Engineer: The target is YlqD from Brevibacillus, possibly just one domain of it: MISIERLVHVKVVLTEKTKTILREEYERKAQYVHMELEQWRFQRKKILAEAEKRGSEGVRLAQERLDQEEGTLREKLELISLQLEQVERLPLESELHQQTLKSQIEMEVGDRWNEKMADAEIIIRDGIVIEIRQGGKSL

The starting design is an 86-residue minibinder: MYISDQGGRTLLYIPERDPDTGDEFSLYFPAPLTPAQRRELDAELAALTAIPGIVRRQLRIARFMFRFVEELEAAGRDPEFFFQWR

Predicted complex (target, then binder):
């Protein structure tokens, strides 16, 4: 008998309570990124002022870098907006992936490889484990 | 990146982590994909490997998934899909 790692996917059932929690979480993340953008805009002015000491080429290079970094933050805001839209569109009782864990299983001669190595799932509803699956089948 | 097909469900797990925030991305379809749908997903995932930056990759796959869900709904399928940026 030998011990082998296998993946366990933890999923949460979308209830009204969970939907509210997710909405609030994404709204908080959006607020944080908005604050980062405002902070970055203040820093941008300082960086460009320093770059002006190095002439027009220095300003051009600084602008390119600053635009890339601001673009990343704006892309994060768009991503959060899509996540909020998804939360509102998902039907109740959808199973949402939360995290993936690893667990140990024991392998013996005679075991069916594909069945034993199939990923497991833990289904949680409002904080309670309501189902455990292996290869899609309830245990 | 990992795709798991179990009990008529398809899980796409992308364990890429944003180095600044620690956020990771995961996605699943609770219904089986047709061979054509699976090929479309595989092509999109392959295109993602050429994109630098985790946020941009996450945004591209999110945009793809909204379009893909619209296609499934138009075909009379009732897809559940979910992505999470933690």
């Amino acid at each position: 008998m030998i011990s082998i790692e296998r993946l366990v996917h933890v999923k949460v059932v979308l209830t009204e309570k969970t939907k509210t929690i997710l909405r609030e979480e994404y709204e908080r993340k959006a607020q944080y990124v908005h604050m980062e953008l405002e902070q970055w805009r203040f820093q941008r002015k300082k960086i460009l002022a320093e770059a002006e000491k190095r002439g027009s080429e220095g300003v051009r290079l600084a602008q390119e870098r600053l635009d890339q970094e601001e673009g990343t933050l704006r892309e994060k805001l768009e991503l959060i907006s899509l996540q909020l839209e998804q939360v509102e569109r998902l039907p109740l009782e959808s199973e949402l992936h939360q995290q993936t864990l690893k667990s140990q299983i024991e392998m013996e001669v005679g075991d069916r490889w594909n069945e034993k190595m199939a990923d497991a799932e833990i289904i949680i509803r409002d904080g309670i484990v309501i189902e455990i699956r292996q290869g899609g089948k309830s245990l | 990146m990992y795709i798991s097909d179990q009990g008529g469900r398809t899980l796409l797990y992308i364990p890429e982590r944003d180095p600044d925030t620690g956020d990771e991305f995961s996605l699943y379809f609770p219904a089986p994909l047709t061979p054509a749908q699976r090929r479309e997903l595989d092509a999109e995932l392959a295109a993602l490997t050429a994109i630098p930056g985790i946020v941009r990759r996450q945004l591209r796959i999110a945009r793809f998934m909204f379009r893909f869900v619209e296609e499934l709904e138009a075909a009379g399928r009732d897809p559940e899909f979910f992505f999470q940026w933690r």

Where does it sit?

Analyst: Its second helix lies along the target helix bearing Glu75, Leu79 and Leu82, while its strands reach toward the target's strands around His9 and His97. All structures and binding changes here are computed, not measured. Each variant is compared with the incumbent, the best design so far.

Engineer: Binder Phe66, in the second helix, rests against target Leu82, Glu85, Gln86 and Arg89. What does Phe66→Met do?

Analyst: It is predicted to be harmless. Methionine keeps only the Glu85 contact, so the ring's wider reach seems dispensable.

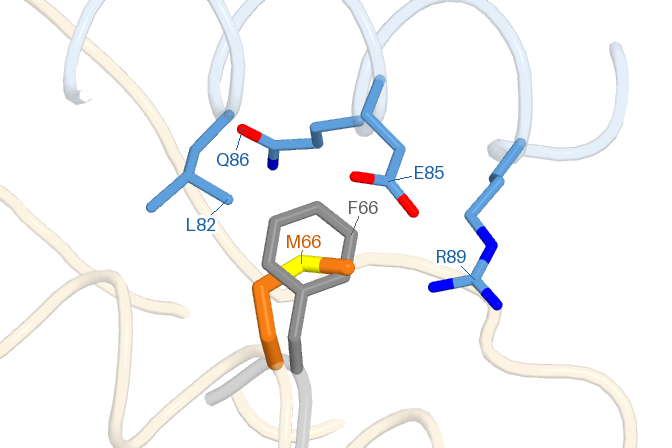
Phe66→Met beside target Leu82, Glu85, Gln86 and Arg89, with the old side chain gray, the new one orange and target residues blue. Each close-up shows one of several predicted models, with close polar atoms joined by dashes; only those that persist from model to model count as bonds in the text.

Engineer: Glu80, in the binder's fourth strand, lies against target Ser94. What about Glu80→Thr?

Analyst: The prediction is neutral. Threonine only grazes target Leu90, suggesting that the Ser94 contact contributes little.

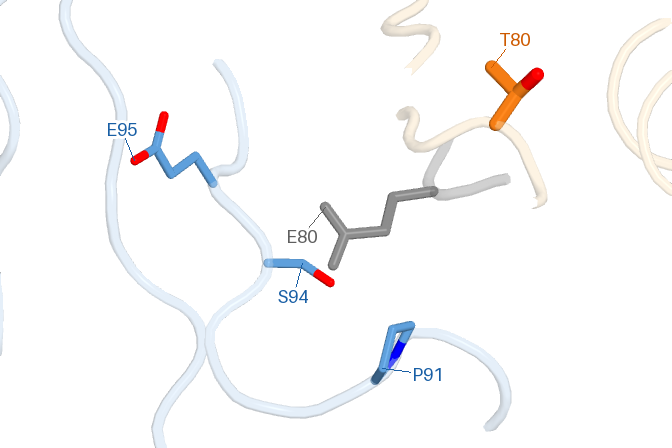
Glu80→Thr near target Pro91, Ser94 and Glu95.

Engineer: And Phe66→Asp/Glu80→Gln, at those same positions?

Analyst: That pair is predicted to be harmful, and the binder has no reliable placement. A carboxylate beside target Leu82 and Glu85 may be unwelcome, but neither edit is tested alone.

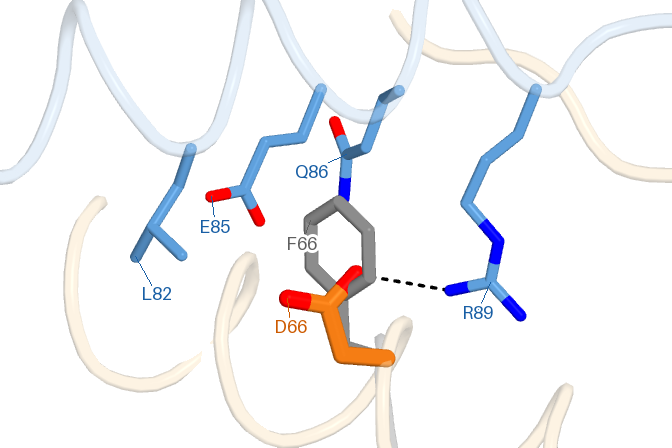
Phe66→Asp beside target Leu82, Glu85, Gln86 and Arg89.

Engineer: Tyr28, in the binder's third strand, leans on target His97. How does Tyr28→Ile fare?

Analyst: It is predicted to be harmless. Isoleucine makes no lasting target contact, so this design apparently manages without the ring.

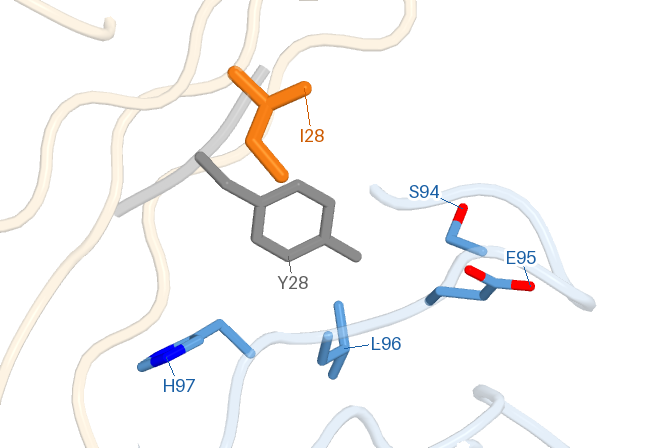
Tyr28→Ile near target Ser94, Glu95, Leu96 and His97.

Engineer: The binder's last residue touches target Gln98. What follows from Arg86→Ser?

Analyst: Predicted binding is essentially unchanged. Serine loses the contact, but binder Phe82 and Gln84 gain hydrogen bonds to target Gln86 and His97, perhaps compensating.

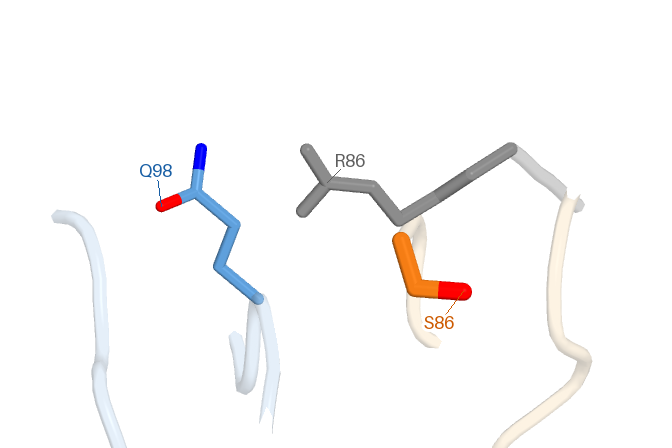
Arg86→Ser near target Gln98, with the old binder laid onto the new pose.

Engineer: Arg9, in the binder's second strand, forms salt bridges with target Glu95 and Glu121, close to Lys11 and Arg133. And Arg9→Tyr?

Analyst: The edit is expected to be harmless. Tyrosine merely brushes Lys11 and Glu121. Removing the charge gives up both attraction and repulsion, which may cancel.

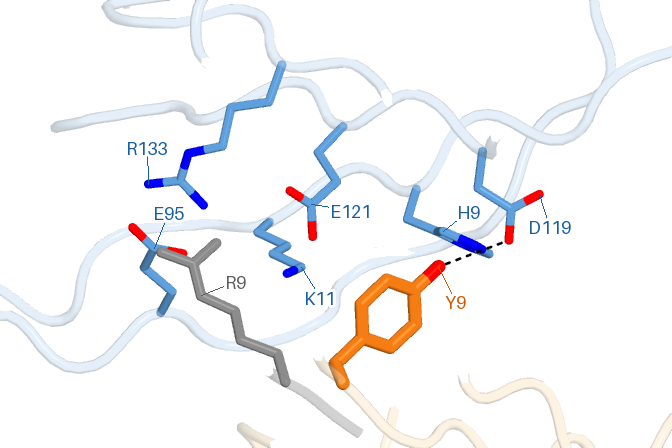
Arg9→Tyr among target Lys11, Glu95, Glu121 and Arg133.

Engineer: In the binder's second helix, Val55 contacts target Glu75 and Lys76, and Ala62 meets Leu82. What about Val55→Met/Ala62→Leu?

Analyst: Together they are predicted to be harmless. Met55 retains Lys76 and Leu62 retains Leu82, so the extra bulk seems to fit without adding anything.

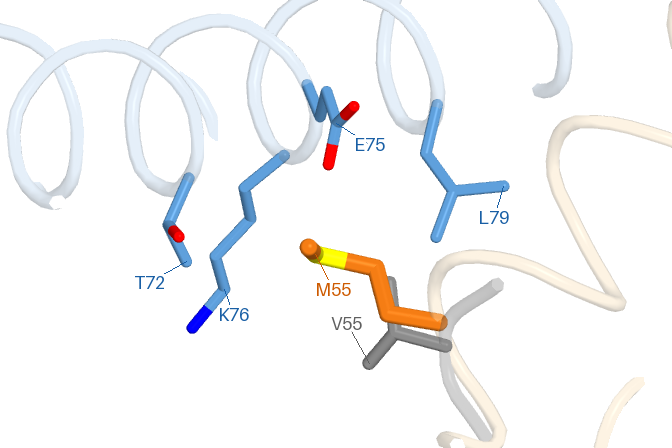
Val55→Met beside target Thr72, Glu75, Lys76 and Leu79.

Engineer: Between them, binder Leu59 sits against target Glu75, Glu78 and Leu79. What does Leu59→Asp do?

Analyst: It is predicted to be very harmful, leaving no dependable pose. Aspartate probably forfeits hydrophobic contact with Leu79 while pushing negative charge between the glutamates.

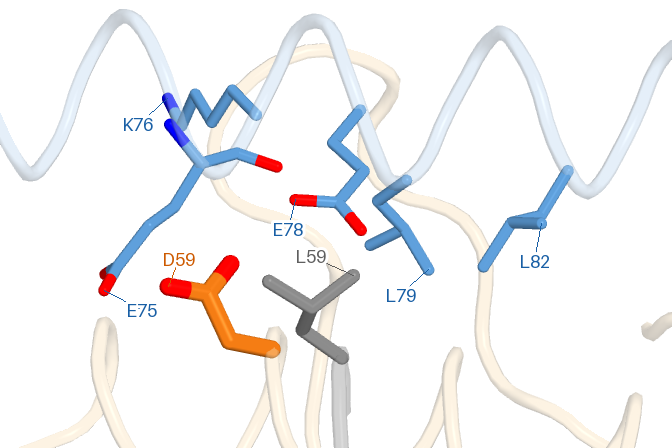
Leu59→Asp near target Glu75, Glu78 and Leu79, with the variant laid onto the earlier design's pose.

Engineer: Binder Arg56 forms a salt bridge with target Glu75. What if it changes along with Leu59, in Arg56→Tyr/Leu59→Phe?

Analyst: The predicted effect is severely harmful, and the placement is again uncertain. Tyrosine cannot form the salt bridge, and phenylalanine may crowd the helices. Either or both could be responsible.

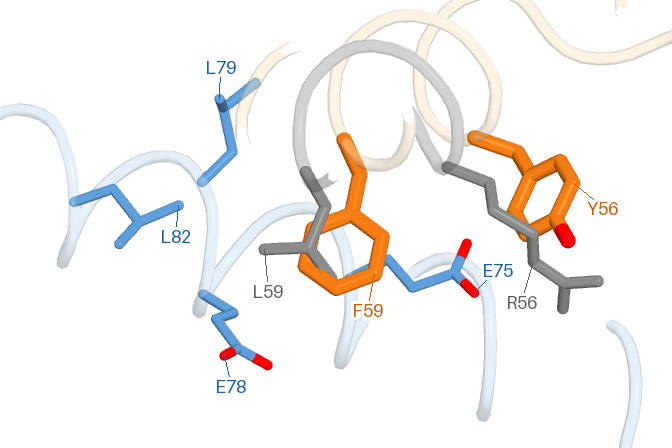
Arg56→Tyr/Leu59→Phe beside target Glu75, Glu78, Leu79 and Leu82.

Engineer: In the binder's third strand, Asp23 grazes target Lys29, while binder Phe29 has no consistent target partner. How about Asp23→Glu/Phe29→Leu?

Analyst: This variant is predicted to be helpful and becomes the incumbent. Neither new residue holds a target contact. Elsewhere, binder Arg56 settles against target Glu75, and binder Arg9 is no longer near Arg133. The benefit may be indirect, and cannot be assigned to either edit.

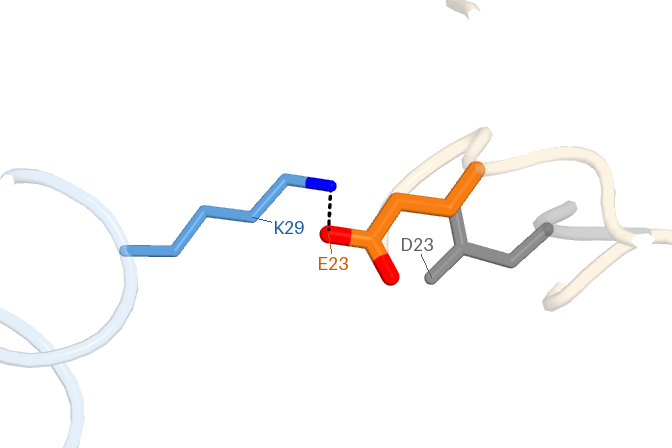
Asp23→Glu near target Lys29.

Engineer: With Glu23 lacking a stable partner, what does Glu23→Leu do?

Analyst: It is predicted to be strongly harmful, although leucine reaches target Leu79 and binder Asp20 gains a salt bridge with Lys76. The contacts leave the loss unexplained. Perhaps this position needs a polar side chain.

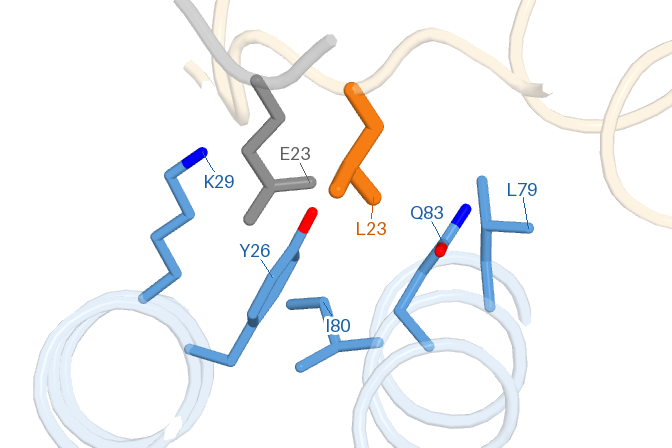
Glu23→Leu near target Tyr26, Lys29, Leu79, Ile80 and Gln83, with the old binder laid onto the new pose.

Engineer: Glu73, in the binder's second helix, makes a salt bridge with target Arg89. What about Glu73→Arg?

Analyst: The reversal is predicted to be very helpful, and joins the incumbent. Arg73 has no persistent target contact. However, binder Phe82 gains contact with target Leu90, and binder Gln84 and Trp85 gain backbone hydrogen bonds with His97 and Gln83. Releasing the bridge may let the fourth strand seat better.

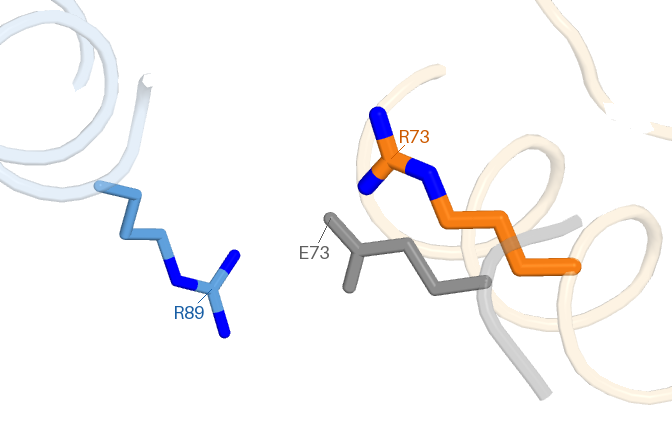
Glu73→Arg near target Arg89.

Engineer: Binder Glu80 now pairs with target Lys11, close to Glu95 and Glu121. How does Glu80→Pro fare?

Analyst: It is predicted to be highly harmful. Proline loses the contact, the pose moves, and binder Glu23 trades a salt bridge with target Lys76 for one with Lys29. Since threonine is tolerated in the starting design, I suspect proline's rigid backbone and missing amide hydrogen disturb the strand.

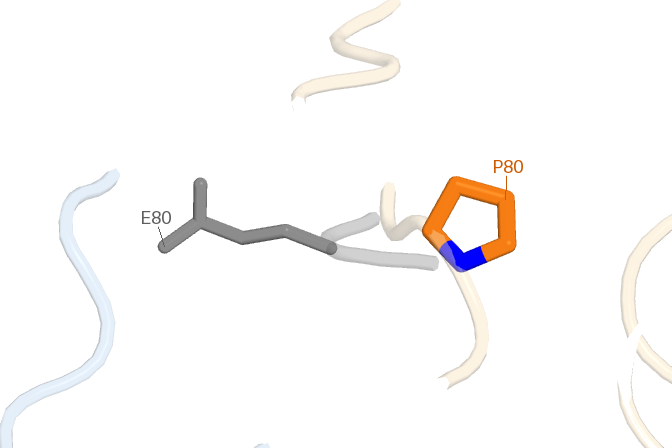
Glu80→Pro, with the old binder laid onto the new pose and no target residue close enough to draw.

Engineer: Gln6, in the binder's first strand, now only skims target Met117, Ala118 and Asp119. And Gln6→His?

Analyst: The prediction is markedly harmful. Histidine rests on Asp119, but binder Tyr13 loses target His97 and Thr100, Glu23 loses Lys76, and Arg9 approaches positive Lys11 and Arg133. The ring may displace the binder's sheet.

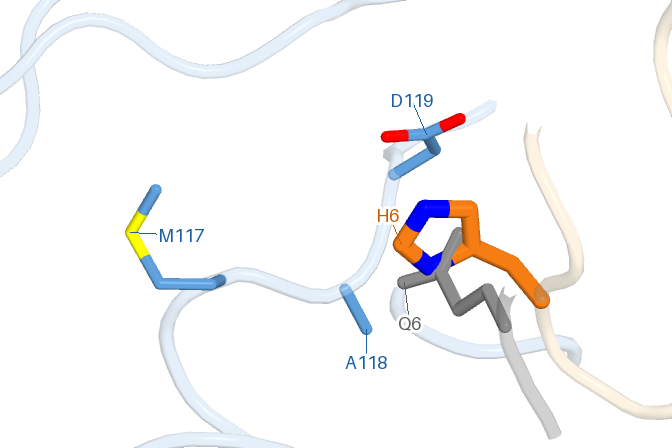
Gln6→His beside target Met117, Ala118 and Asp119.

Engineer: Pro30, in the binder's third strand, has no regular target contact. What does Pro30→Lys do?

Analyst: It is predicted to be helpful, and is carried forward. Lysine forms a salt bridge with target Glu121 despite nearby Lys11. Binder Gln6 also hydrogen-bonds to the Asp119 backbone, and Leu11 meets target His9. Both the charge and the removal of a strand proline could contribute.

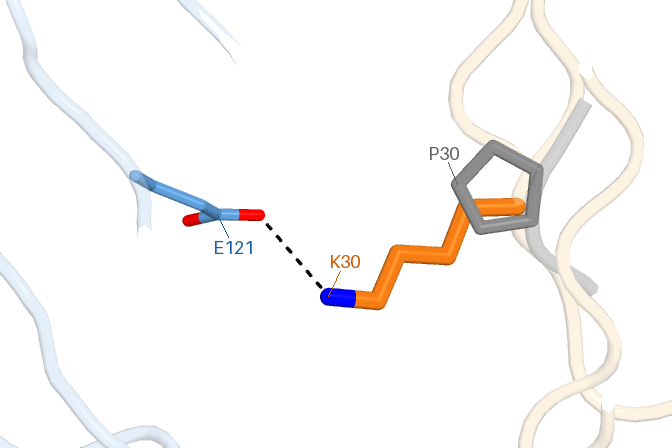
Pro30→Lys near target Glu121.

Engineer: Binder Glu23 has its salt bridge with target Lys76. What about Glu23→Asp?

Analyst: It is predicted to be harmless, so the incumbent stays. The shorter aspartate hardly reaches Lys76, suggesting the bridge is optional. It also hints that Phe29→Leu supplies the earlier gain, though the background differs.

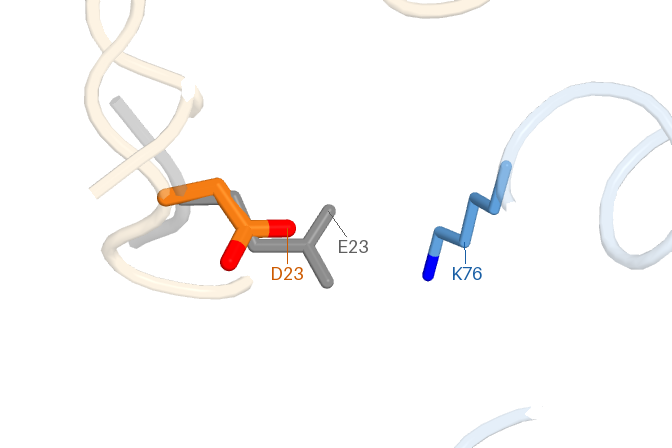
Glu23→Asp near target Lys76.

Engineer: Which design is best overall?

Analyst: The one carrying Asp23→Glu/Phe29→Leu/Pro30→Lys/Glu73→Arg: MYISDQGGRTLLYIPERDPDTGEEFSLYLKAPLTPAQRRELDAELAALTAIPGIVRRQLRIARFMFRFVEELRAAGRDPEFFFQWR

It is predicted to bind far better than the start, with a confidently modelled interface.

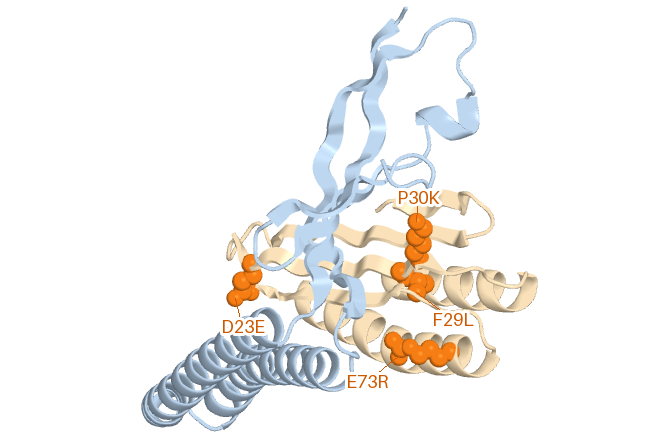
The final complex, with the target pale blue, the binder pale orange and side chains differing from the start as orange spheres.

Engineer: What does this target want from a binder?

Analyst: Along the target helix, the predictions favor leucine at binder position 59 against Leu79, flanked by Arg56 and Arg63 pairing with target Glu75 and Glu78. Binder Phe82, Phe83 and Trp85 cover the surface around target Leu79, Leu82, Gln86 and Leu90, although they and Arg63 are never varied.

On the strand side, they favor glutamine at binder position 6 beside target Asp119, and lysine at 30 facing Glu121. Away from direct contact, they prefer arginine to glutamate at 73, and possibly leucine at 29. Position 23 accepts either acid, and the starting design tolerates substitutions at 9, 28 and 86, and methionine at 66.

They disfavor aspartate at 59, aromatics at 56 and 59 together, Asp66 combined with Gln80, proline at 80, histidine at 6 and leucine at 23. A new contact can accompany weaker predicted binding, so judge each side chain by what happens across the whole interface.